Designing a minibinder against AP-1 complex subunit sigma-1A

The target is isoform 2 of AP-1 complex subunit sigma-1A.

Target sequence: MMRFMLLFSRQGKLRLQKWYLATSDKERKKMVRELMQVVLARKPKMCSFLEWRDLKVVYKRYASLYFCCAIEGQDNELITLELIHRYVELLDKYFGSVCELDIIFNFEKAYFILDEFLMGGDVQDTSTFPFSH

Starting binder sequence: QRYSEAFRRAMPALAERLKPIFPEIEAAGLVPPGATVEEVIAEAADDIIKVLRKLKPGVSDEEIFRYFLEKAAR

Predicted starting complex, target first:
């Protein structure tokens, strides 16, 4: 099961957060702060996968944004990375050369695109999208 | 830290785009407490300019200005 999706800047400014497991606001803030620090400390050539707490984390930088997804131990990292690539493609198609300002100015649309993308294929369970693949 | 002339020219349009929704962005936790509209835009723009220059090392100030105006117009 996917636990959450984050978009954040190179400066560690959170731009989007989607949570798929009930988590208190206090715990969300703590997890986001800790995970951003770990991801941003990694060198550019490091692997897109890391273990953090009891989770697997898949991340990738596109333009000025980091896309970061946390999944459970039984979930597939490569499928998750493909989901990130596909979401970036959707944003890029909608906004044209997507950048951090597009997300800031249009945060509701960015959430809408993510929800439509994920709901269409039950991606919370890391299964393949029935109609996207 | 110095911003390009193109960014300074675009700031009024970017600020006008952000101001109406800034309370909602603050409530959503997408900006630091107490940040101004201009501070949020300036911080984001720094990274964007670096990316544009990496993609096209000879990119002109006029091209950067137009890029920001297009983002403000959406």
């Amino acid at each position: 099961m996917m636990r959450f999706m984050l978009l954040f800047s190179r400066q560690g400014k959170l731009r989007l957060q989607k949570w798929y497991l009930a988590t208190s606001d206090k715990e969300r803030k703590k997890m986001v702060r800790e995970l951003m620090q770990v991801v941003l400390a990694r060198k550019p050539k490091m692997c897109s996968f890391l273990e953090w707490r009891d989770l697997k984390v898949v991340y990738k930088r596109y333009a000025s944004l980091y896309f970061c997804c946390a999944i459970e131990g039984q979930d597939n990292e490569l499928i998750t990375l493909e989901l990130i690539h596909r979401y970036v493609e959707l944003l890029d198609k909608y906004f044209g050369s997507v950048c951090e300002l597009d997300i800031i100015f249009n945060f509701e649309k960015a959430y809408f695109i993510l929800d439509e993308f994920l709901m269409g294929g039950d991606v919370q369970d890391t299964s393949t999208f029935p109609f996207s693949h | 830290q110095r911003y390009s002339e193109a960014f300074r020219r675009a700031m009024p349009a970017l600020a006008e785009r952000l101001k109406p929704i800034f309370p909602e962005i603050e409530a959503a936790g997408l900006v630091p407490p107490g940040a101004t509209v201009e501070e949020v835009i300036a911080e984001a723009a720094d990274d964007i300019i670096k990316v544009l220059r990496k993609l096209k090392p000879g990119v002109s100030d006029e091209e950067i200005f137009r890029y920001f105006l297009e983002k403000a117009a959406r």

Every structure and binding outcome described here is a computational prediction, not a measurement.

Trial 1. The starting binder, our first baseline, receives Ile25→Asn + Ala35→Glu + Ile48→Gln. Ile25, in helix 1, rests on the target's Ile104 and Phe107, and Ile48, in helix 2, on its Cys99 and Leu101. Ala35 is a loop residue with no lasting contact. Predicted binding is essentially unchanged, so the baseline stays. Asn25 keeps only Phe107 and Gln48 only Cys99, while Glu35 forms a salt bridge with the target's Lys13. Elsewhere the binder's Lys50 comes near the like-charged target Arg10, and its Arg74 loses a backbone hydrogen bond to target Phe95. The new charge pair may offset the lost hydrophobic packing.

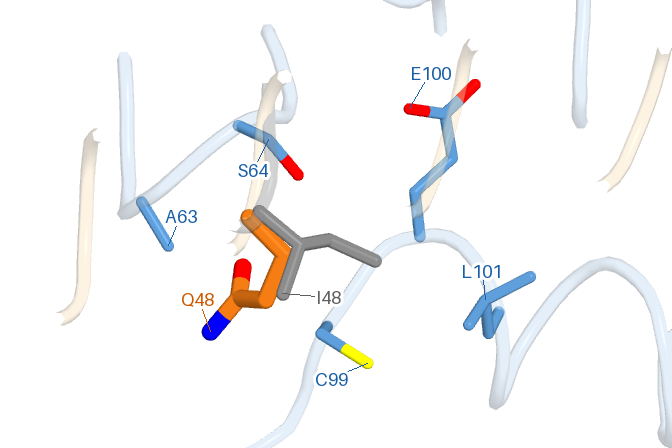
Ile48→Gln beside target Cys99 and Leu101, with the old side chain gray, the new one orange and target residues blue. Throughout, dashed lines are the polar contacts of just the one model drawn; the text goes by what most predictions agree on, which may be fewer bonds.

Trial 2. Next comes Glu24→Arg + Ala72→Leu. Glu24, in helix 1, lies against the target's Phe107, close to the like charge of its Glu108. Ala72, in helix 3, just grazes target Phe105. The pair is expected to hurt badly and is dropped. The variant has no reliable placement on the target, leaving no new contacts to read. Arginine should complement Glu108, and leucine might crowd the space near Phe105, but neither effect can be separated out.

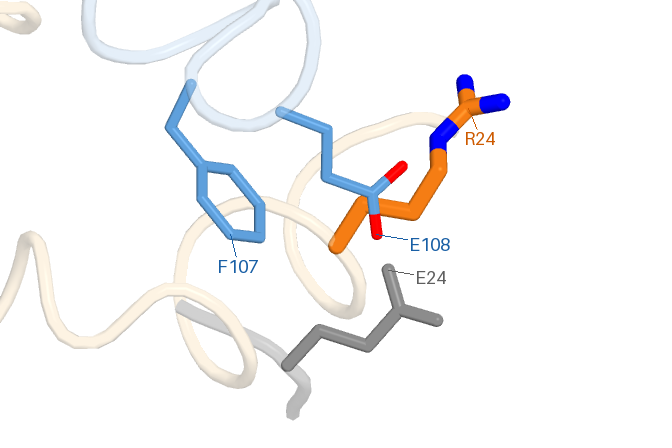
Glu24→Arg near target Phe107 and Glu108, with the variant laid onto the baseline pose.

Trial 3. Glu24→Arg + Ala35→Glu + Lys50→Glu alters three charges on the binder. Of the old residues, only Glu24 holds a steady contact, with target Phe107 beside Glu108. Predicted binding is sharply reduced, and the baseline stands. The complex is too uncertain to interpret. Glu35 was accommodated in trial 1, and Arg24 is common to this trial and the last, but it has had different partners each time and cannot be singled out.

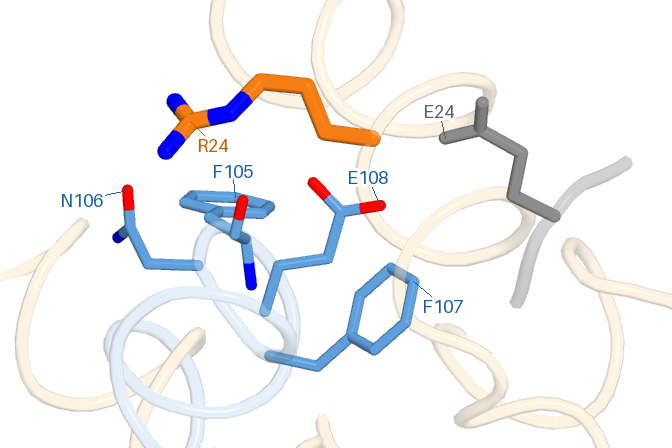
Glu24→Arg overlaid on the baseline pose, with target Phe105, Asn106, Phe107 and Glu108.

Trial 4. The edits are Leu30→Phe + Ala44→Met + Asp47→Gln. Leu30, in the loop after helix 1, touches the target's Arg15 and Phe107 and hydrogen-bonds to Arg15 through its own backbone. In helix 2, Ala44 sits against target Glu100 and Leu101, and Asp47 hydrogen-bonds to target Gln11 while lying near the negative Glu100. Predicted binding is reduced, and the edits are not kept. Both larger side chains reach further: Phe30 adds the target's Leu16 and Tyr111, and Met44 adds its Ile104. Gln47 removes the like-charge pairing but now only leans on Gln11. The lost hydrogen bond, or strain from the added bulk, may outweigh the extra packing.

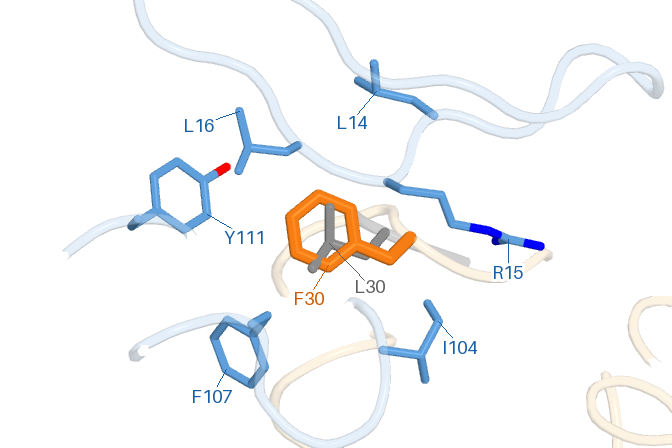
Leu30→Phe among target Leu14, Arg15, Leu16, Ile104, Phe107 and Tyr111.

Trial 5. Here the binder carries Glu24→Arg + Tyr67→Phe. Glu24 is again the acid beside target Phe107 and Glu108. Tyr67, in helix 3, covers the target's Cys99 and hydrogen-bonds to the backbone of its Ser97. This combination is expected to hurt severely, so the baseline holds. No dependable bound structure emerges. Phenylalanine lacks the hydroxyl for the Ser97 bond, a possible cost in this setting, though there are no contacts to confirm it.

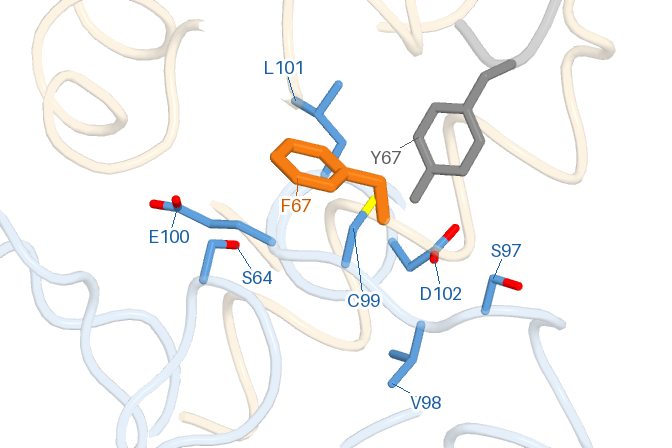
Tyr67→Phe near target Ser97 and Cys99, with the variant superposed on the baseline pose.

Trial 6. Glu43→His + Val51→Thr changes helix 2, where Glu43 meets the target's Gln11 and Lys13, and Val51 meets its Ala63 and Ser64. The result is reduced predicted binding, and both edits are set aside. His43 retains both neighbors, Thr51 loses Ser64, and the binder's Asp47 picks up a salt bridge to target Arg10. Plausibly histidine suits the positive Lys13 less well than an acid does, or threonine's hydroxyl is a poor substitute for valine's methyl group.

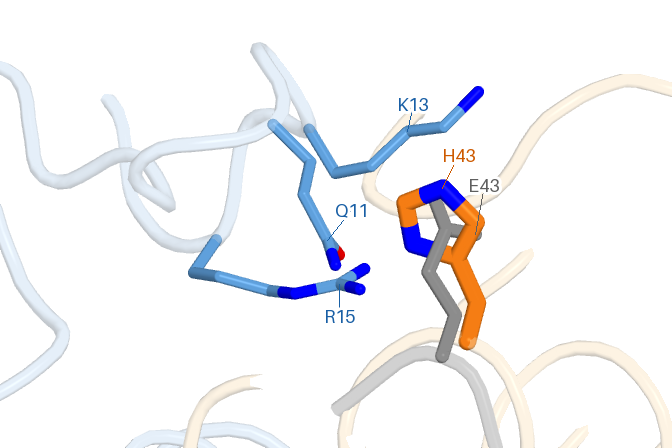
Glu43→His with target Gln11, Lys13 and Arg15.

Trial 7. Now the edits are Leu14→Met + Leu18→Val + Lys71→Glu. Both helix 1 leucines contact the target's Phe105, and Leu18 also reaches its Ile104. Lys71, in helix 3, lies along target Cys99 and Asp102, forms a salt bridge with Asp102, and hydrogen-bonds to the backbone of Gly96 and Ser97. Predicted binding is greatly reduced, and nothing carries forward. Without a trustworthy pose we can only infer why. The charge reversal is the natural suspect, since glutamate would repel Asp102 and cannot donate hydrogen bonds to backbone carbonyls. Reshaping the leucines around Phe105 could also contribute.

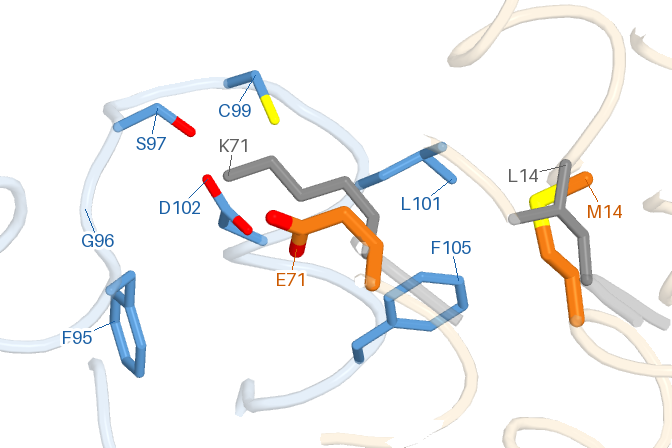
Lys71→Glu and Leu14→Met, with target Gly96, Ser97, Asp102 and Phe105 among the residues drawn.

Trial 8. Lys50→Glu + Phe65→Leu replaces residues in helices 2 and 3, neither of which touches the target consistently. Predicted binding stays about level, as does the baseline. Glu50 forms a salt bridge with the target's Arg10, and Leu65 remains off the interface. The binder's Asp47 gains packing against target Gln11, while its Arg74 loses the bond to Phe95. An exposed salt bridge competes with water, which may explain why this one brings no clear gain.

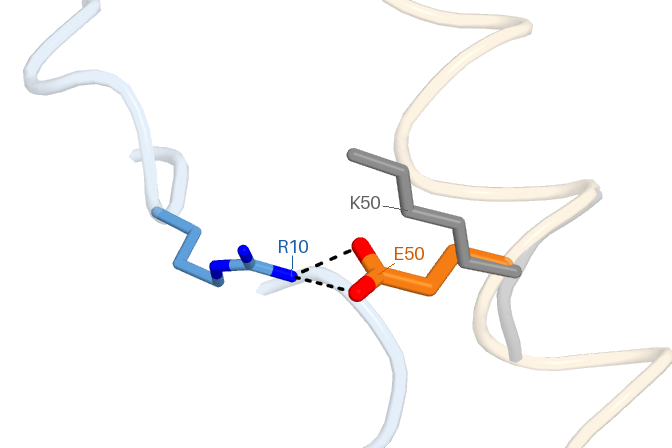
Lys50→Glu next to target Arg10.

Trial 9. Ala44→Glu + Val51→Gln changes two small side chains on helix 2. Ala44 faces the target's Glu100 and Leu101, and Val51 its Ala63 and Ser64. Together the edits are expected to hurt a great deal, and they are discarded. The binder's position becomes uncertain. Glu44 would put a negative charge beside Glu100 and against a hydrophobic leucine, while Gln51 would bring a long polar group into a close contact. With trials 4 and 6, this suggests that both sites prefer small, nonpolar residues, although neither is tested alone.

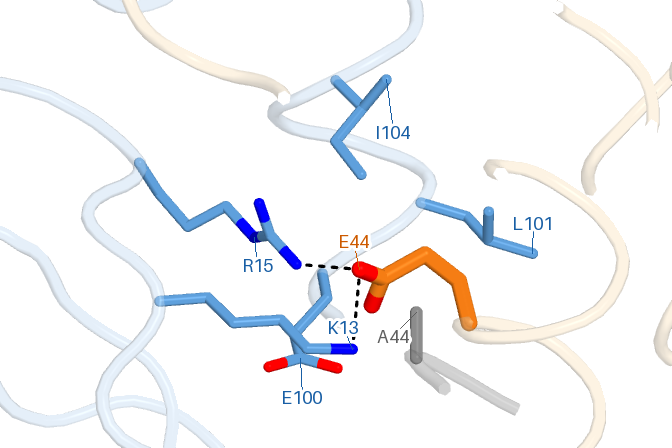
Ala44→Glu with target Lys13, Arg15, Glu100, Leu101 and Ile104.

Trial 10. The pair is Val31→Ile + Arg74→Gln. Val31, in the loop, only brushes the target's Arg15. Arg74, the binder's last residue, rests on target Phe95 and hydrogen-bonds to its backbone. There is no real change in predicted binding, and the baseline is retained. Ile31 is just as marginal as valine, and Gln74 leaves Phe95 for a glancing contact with target Asn106. The binder's Asp47 again finds target Arg10. As in trials 1 and 8, the Phe95 hydrogen bond goes without a net penalty, so it seems dispensable.

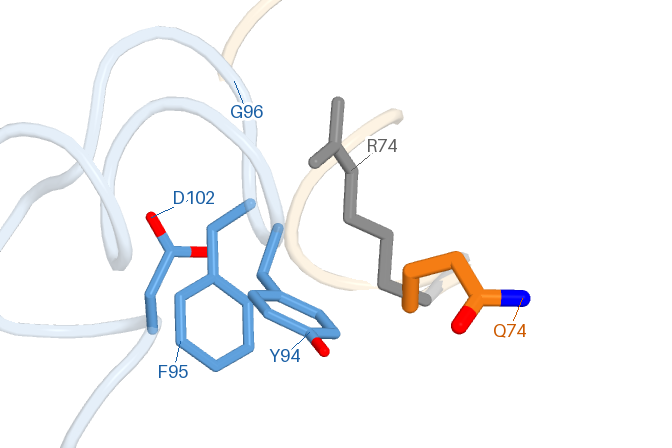
Arg74→Gln near target Tyr94, Phe95, Gly96 and Asp102.

Trial 11. Leu14→Ile + Glu43→Arg + Arg74→His alters the binder's contacts with three parts of the target: Phe105, the Gln11 and Lys13 pair, and Phe95, respectively. Predicted binding is far weaker, so the baseline remains. No credible docked arrangement is found. Arg43 would bring positive charge up to Lys13, consistent with the idea from trial 6 that an acid belongs here. The branching of Ile14 near the backbone might also disturb its helix or its fit to Phe105.

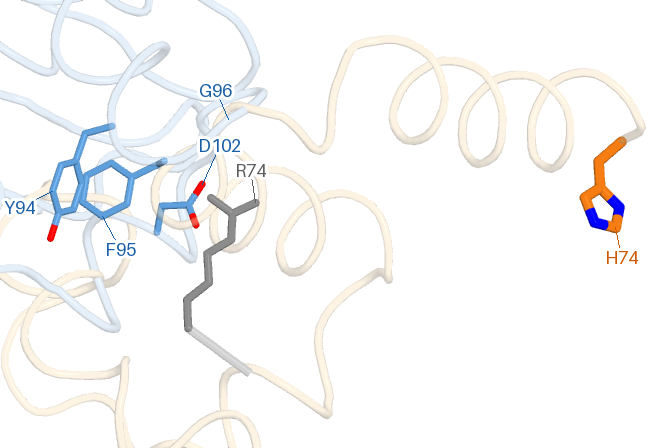
Arg74→His near target Phe95 and Gly96, with the variant placed on the baseline pose.

Trial 12. This trial makes Leu30→Glu + Ile48→Leu. Leu30 lies between the target's Arg15 and Phe107, and Ile48 sits on its Cys99 and Leu101. The edits are expected to hurt substantially and are left behind. The pose is too doubtful to yield contacts. Although Glu30 could in principle pair with Arg15, it would replace hydrophobic cover on Phe107 with a charge that is costly to bury. Leu48 keeps the size of isoleucine but changes its shape, so it may share responsibility.

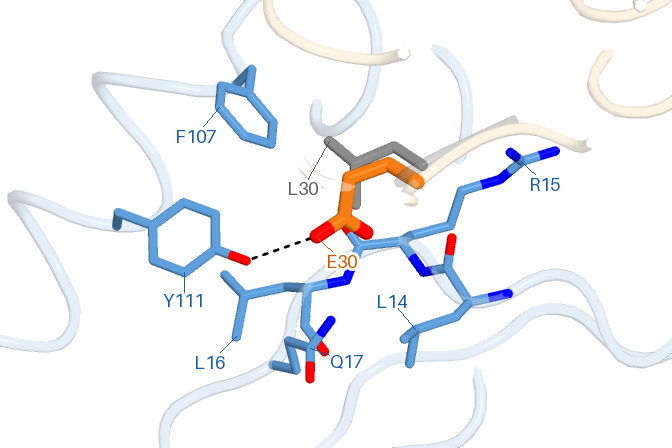
Leu30→Glu with target Leu14, Arg15, Leu16, Gln17, Phe107 and Tyr111.

Trial 13. Ala28→Ser + Pro32→Ile + Arg74→Tyr comes next. Ala28, at the end of helix 1, touches the target's Phe107, the loop residue Pro32 touches its Lys13, and Arg74 holds its Phe95. A large reduction in predicted binding leaves the baseline in place. The model cannot seat this variant with any certainty, and the cause is unresolved. Serine adds polarity next to an aromatic ring, and isoleucine may fit the loop poorly beside the charged Lys13.

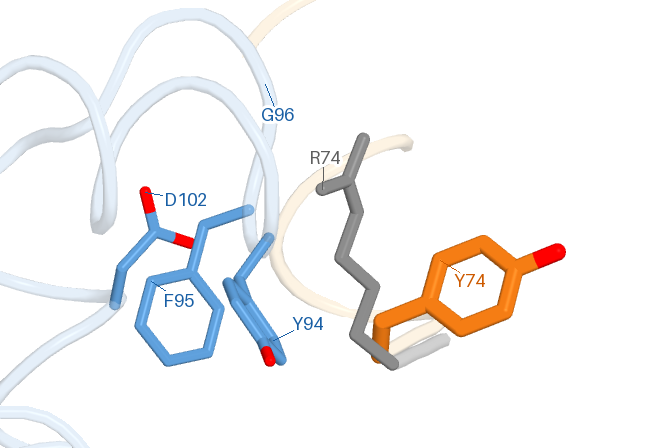
Arg74→Tyr beside target Tyr94, Phe95, Gly96 and Asp102.

Trial 14. Ala28→Gln + Phe68→Gln puts amides at two nonpolar contacts, Ala28 on the target's Phe107 and Phe68, in helix 3, on its Leu101. Predicted binding is reduced, and the pair is dropped. Gln28 still reaches Phe107, but Gln68 only skims target Cys99, Leu101 and Asp102. The binder's Ala72 settles onto target Phe105, while its Arg17 loses a hydrogen bond to that residue's backbone, and its Glu43 and Asp47 lose their packing and hydrogen bond, respectively, with target Gln11. Removing the ring from Leu101 probably lets the binder shift, loosening distant contacts.

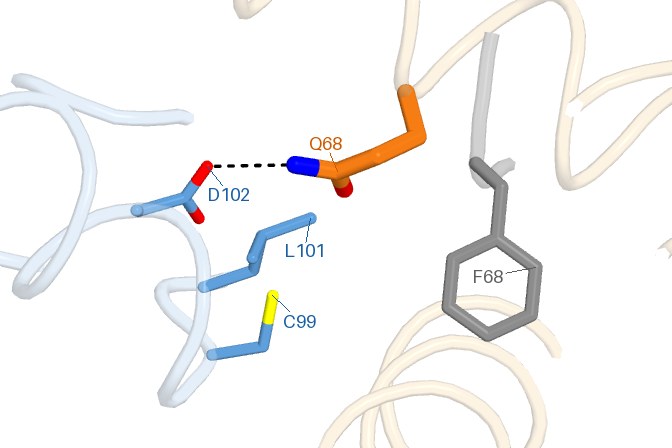
Phe68→Gln facing target Cys99, Leu101 and Asp102.

Trial 15. The edits are Glu24→Arg + Ile48→Val + Tyr67→Phe. Glu24 sits on the target's Phe107 near Glu108, Ile48 contacts its Cys99 and Leu101, and Tyr67 contacts Cys99 and bonds to the Ser97 backbone. Predicted binding is improved, and this variant becomes the baseline. Arg24 keeps Phe107 and turns the repulsion with Glu108 into a salt bridge. Val48 retains both partners, and Phe67 stays on Cys99 without the hydrogen bond. The binder's Leu30 gains target Leu14, while its Glu43 slips off Gln11. Only Val48 distinguishes this design from trial 5, so it makes the difference in this background. Perhaps the smaller side chain lets the helices settle so that the salt bridge pays off, but the nearly identical contacts at position 48 do not explain so large a swing.

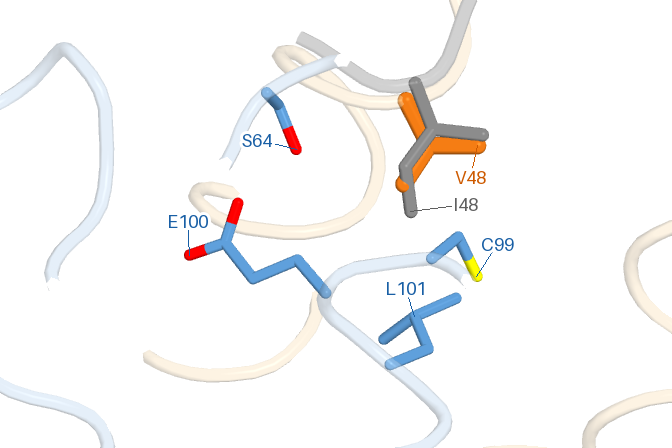
Ile48→Val with target Ser64, Cys99, Glu100 and Leu101.

Trial 16. Val31→Ile + Pro32→Gln changes adjacent loop residues. In the current baseline Val31 has no persistent target contact, and Pro32 barely reaches the target's Lys13. The pair is expected to help, and both edits join the baseline. Ile31 still makes no steady contact, whereas Gln32 now lies against Lys13. A longer, neutral polar side chain suits a lysine neighbor, and removing proline may relax the loop. Gln32 is the likelier contributor, since Ile31 came with no gain in trial 10, but the two are not separated here.

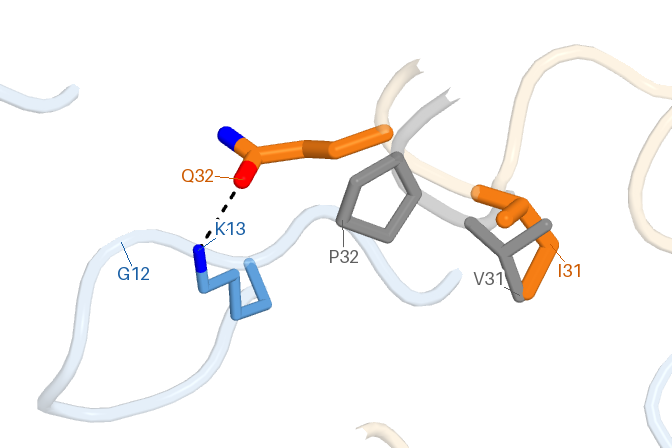
Pro32→Gln and Val31→Ile near target Gly12 and Lys13.

Trial 17. Ala10→Val + Ile25→Asn modifies helix 1. Ala10 has no regular contact with the target, and Ile25 spans its Ile104 and Phe107. Predicted binding is heavily reduced, so neither edit is kept. No well-defined complex results. Asn25 would bring a polar group to a hydrophobic patch, yet it was tolerated in trial 1, with other edits and another baseline. Valine favors helices less than alanine does, so Val10 may be involved as well.

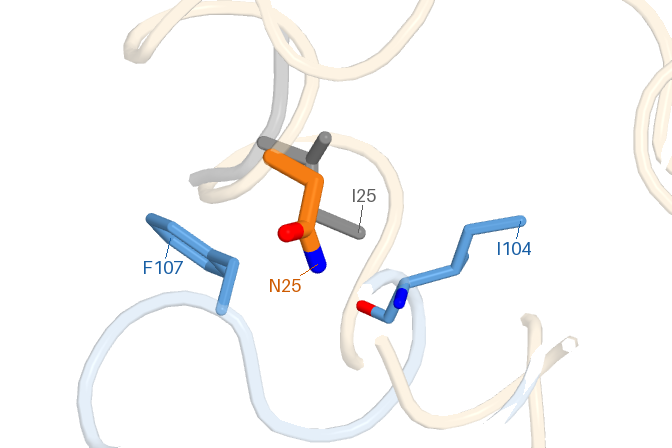
Ile25→Asn near target Ile104 and Phe107, with the variant laid over the baseline pose.

The best design overall is that of trial 16, carrying Glu24→Arg + Val31→Ile + Pro32→Gln + Ile48→Val + Tyr67→Phe. Its predicted binding is improved over the start, and its interface is modelled with confidence.

Final binder sequence: QRYSEAFRRAMPALAERLKPIFPRIEAAGLIQPGATVEEVIAEAADDVIKVLRKLKPGVSDEEIFRFFLEKAAR

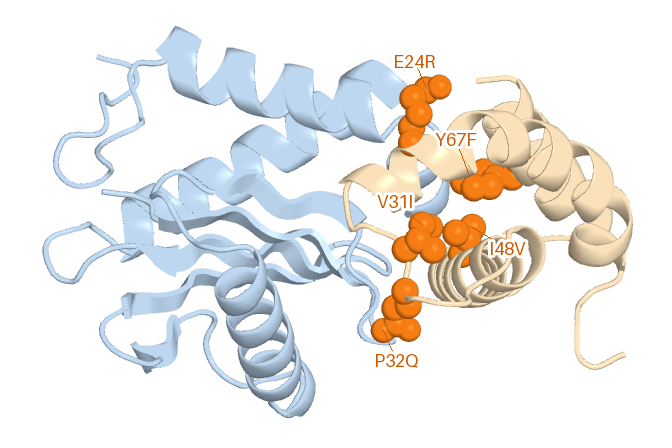
The final complex, with the target pale blue, the binder pale orange and side chains that differ from the start as orange spheres.

The predictions favor a closely fitted hydrophobic face over the target's Cys99, Leu101, Ile104, Phe105 and Phe107. The binder's Leu14, Leu18 and Ile21 gather on target Phe105, its Ile25 and Val40 on Ile104, and its Ile25 and Leu30 on Phe107. Helix 2 does best with small nonpolar residues: Ala44 against target Glu100 and Leu101, Val48 against Cys99 and Leu101, and Val51 against Ala63 and Ser64. Helix 3 supplies aromatic rings, Phe67 for target Cys99 and Phe68 for Leu101.

Around that core, the favored polar groups complement their neighbors. The binder's Lys71 serves target Asp102 and the Gly96 and Ser97 backbone, and its Arg17 bonds to target Phe105 and Asn106. Its Arg24 pairs with target Glu108, an arrangement favored only in designs that also have Val48 and Phe67. The target's Arg10, Gln11 and Lys13 suit acids or an amide, here Asp47, Glu43 and Gln32.

The predictions argue against acids facing the target's Glu100 or Asp102, a positive charge facing its Lys13, polar replacements for the binder's Leu30 or Phe68, and added bulk at binder positions 44 and 51. Extra peripheral salt bridges and the terminal contact with target Phe95 seem to matter little. Since every trial combines edits, these preferences are inferences, and the same edit can fare very differently with different partners.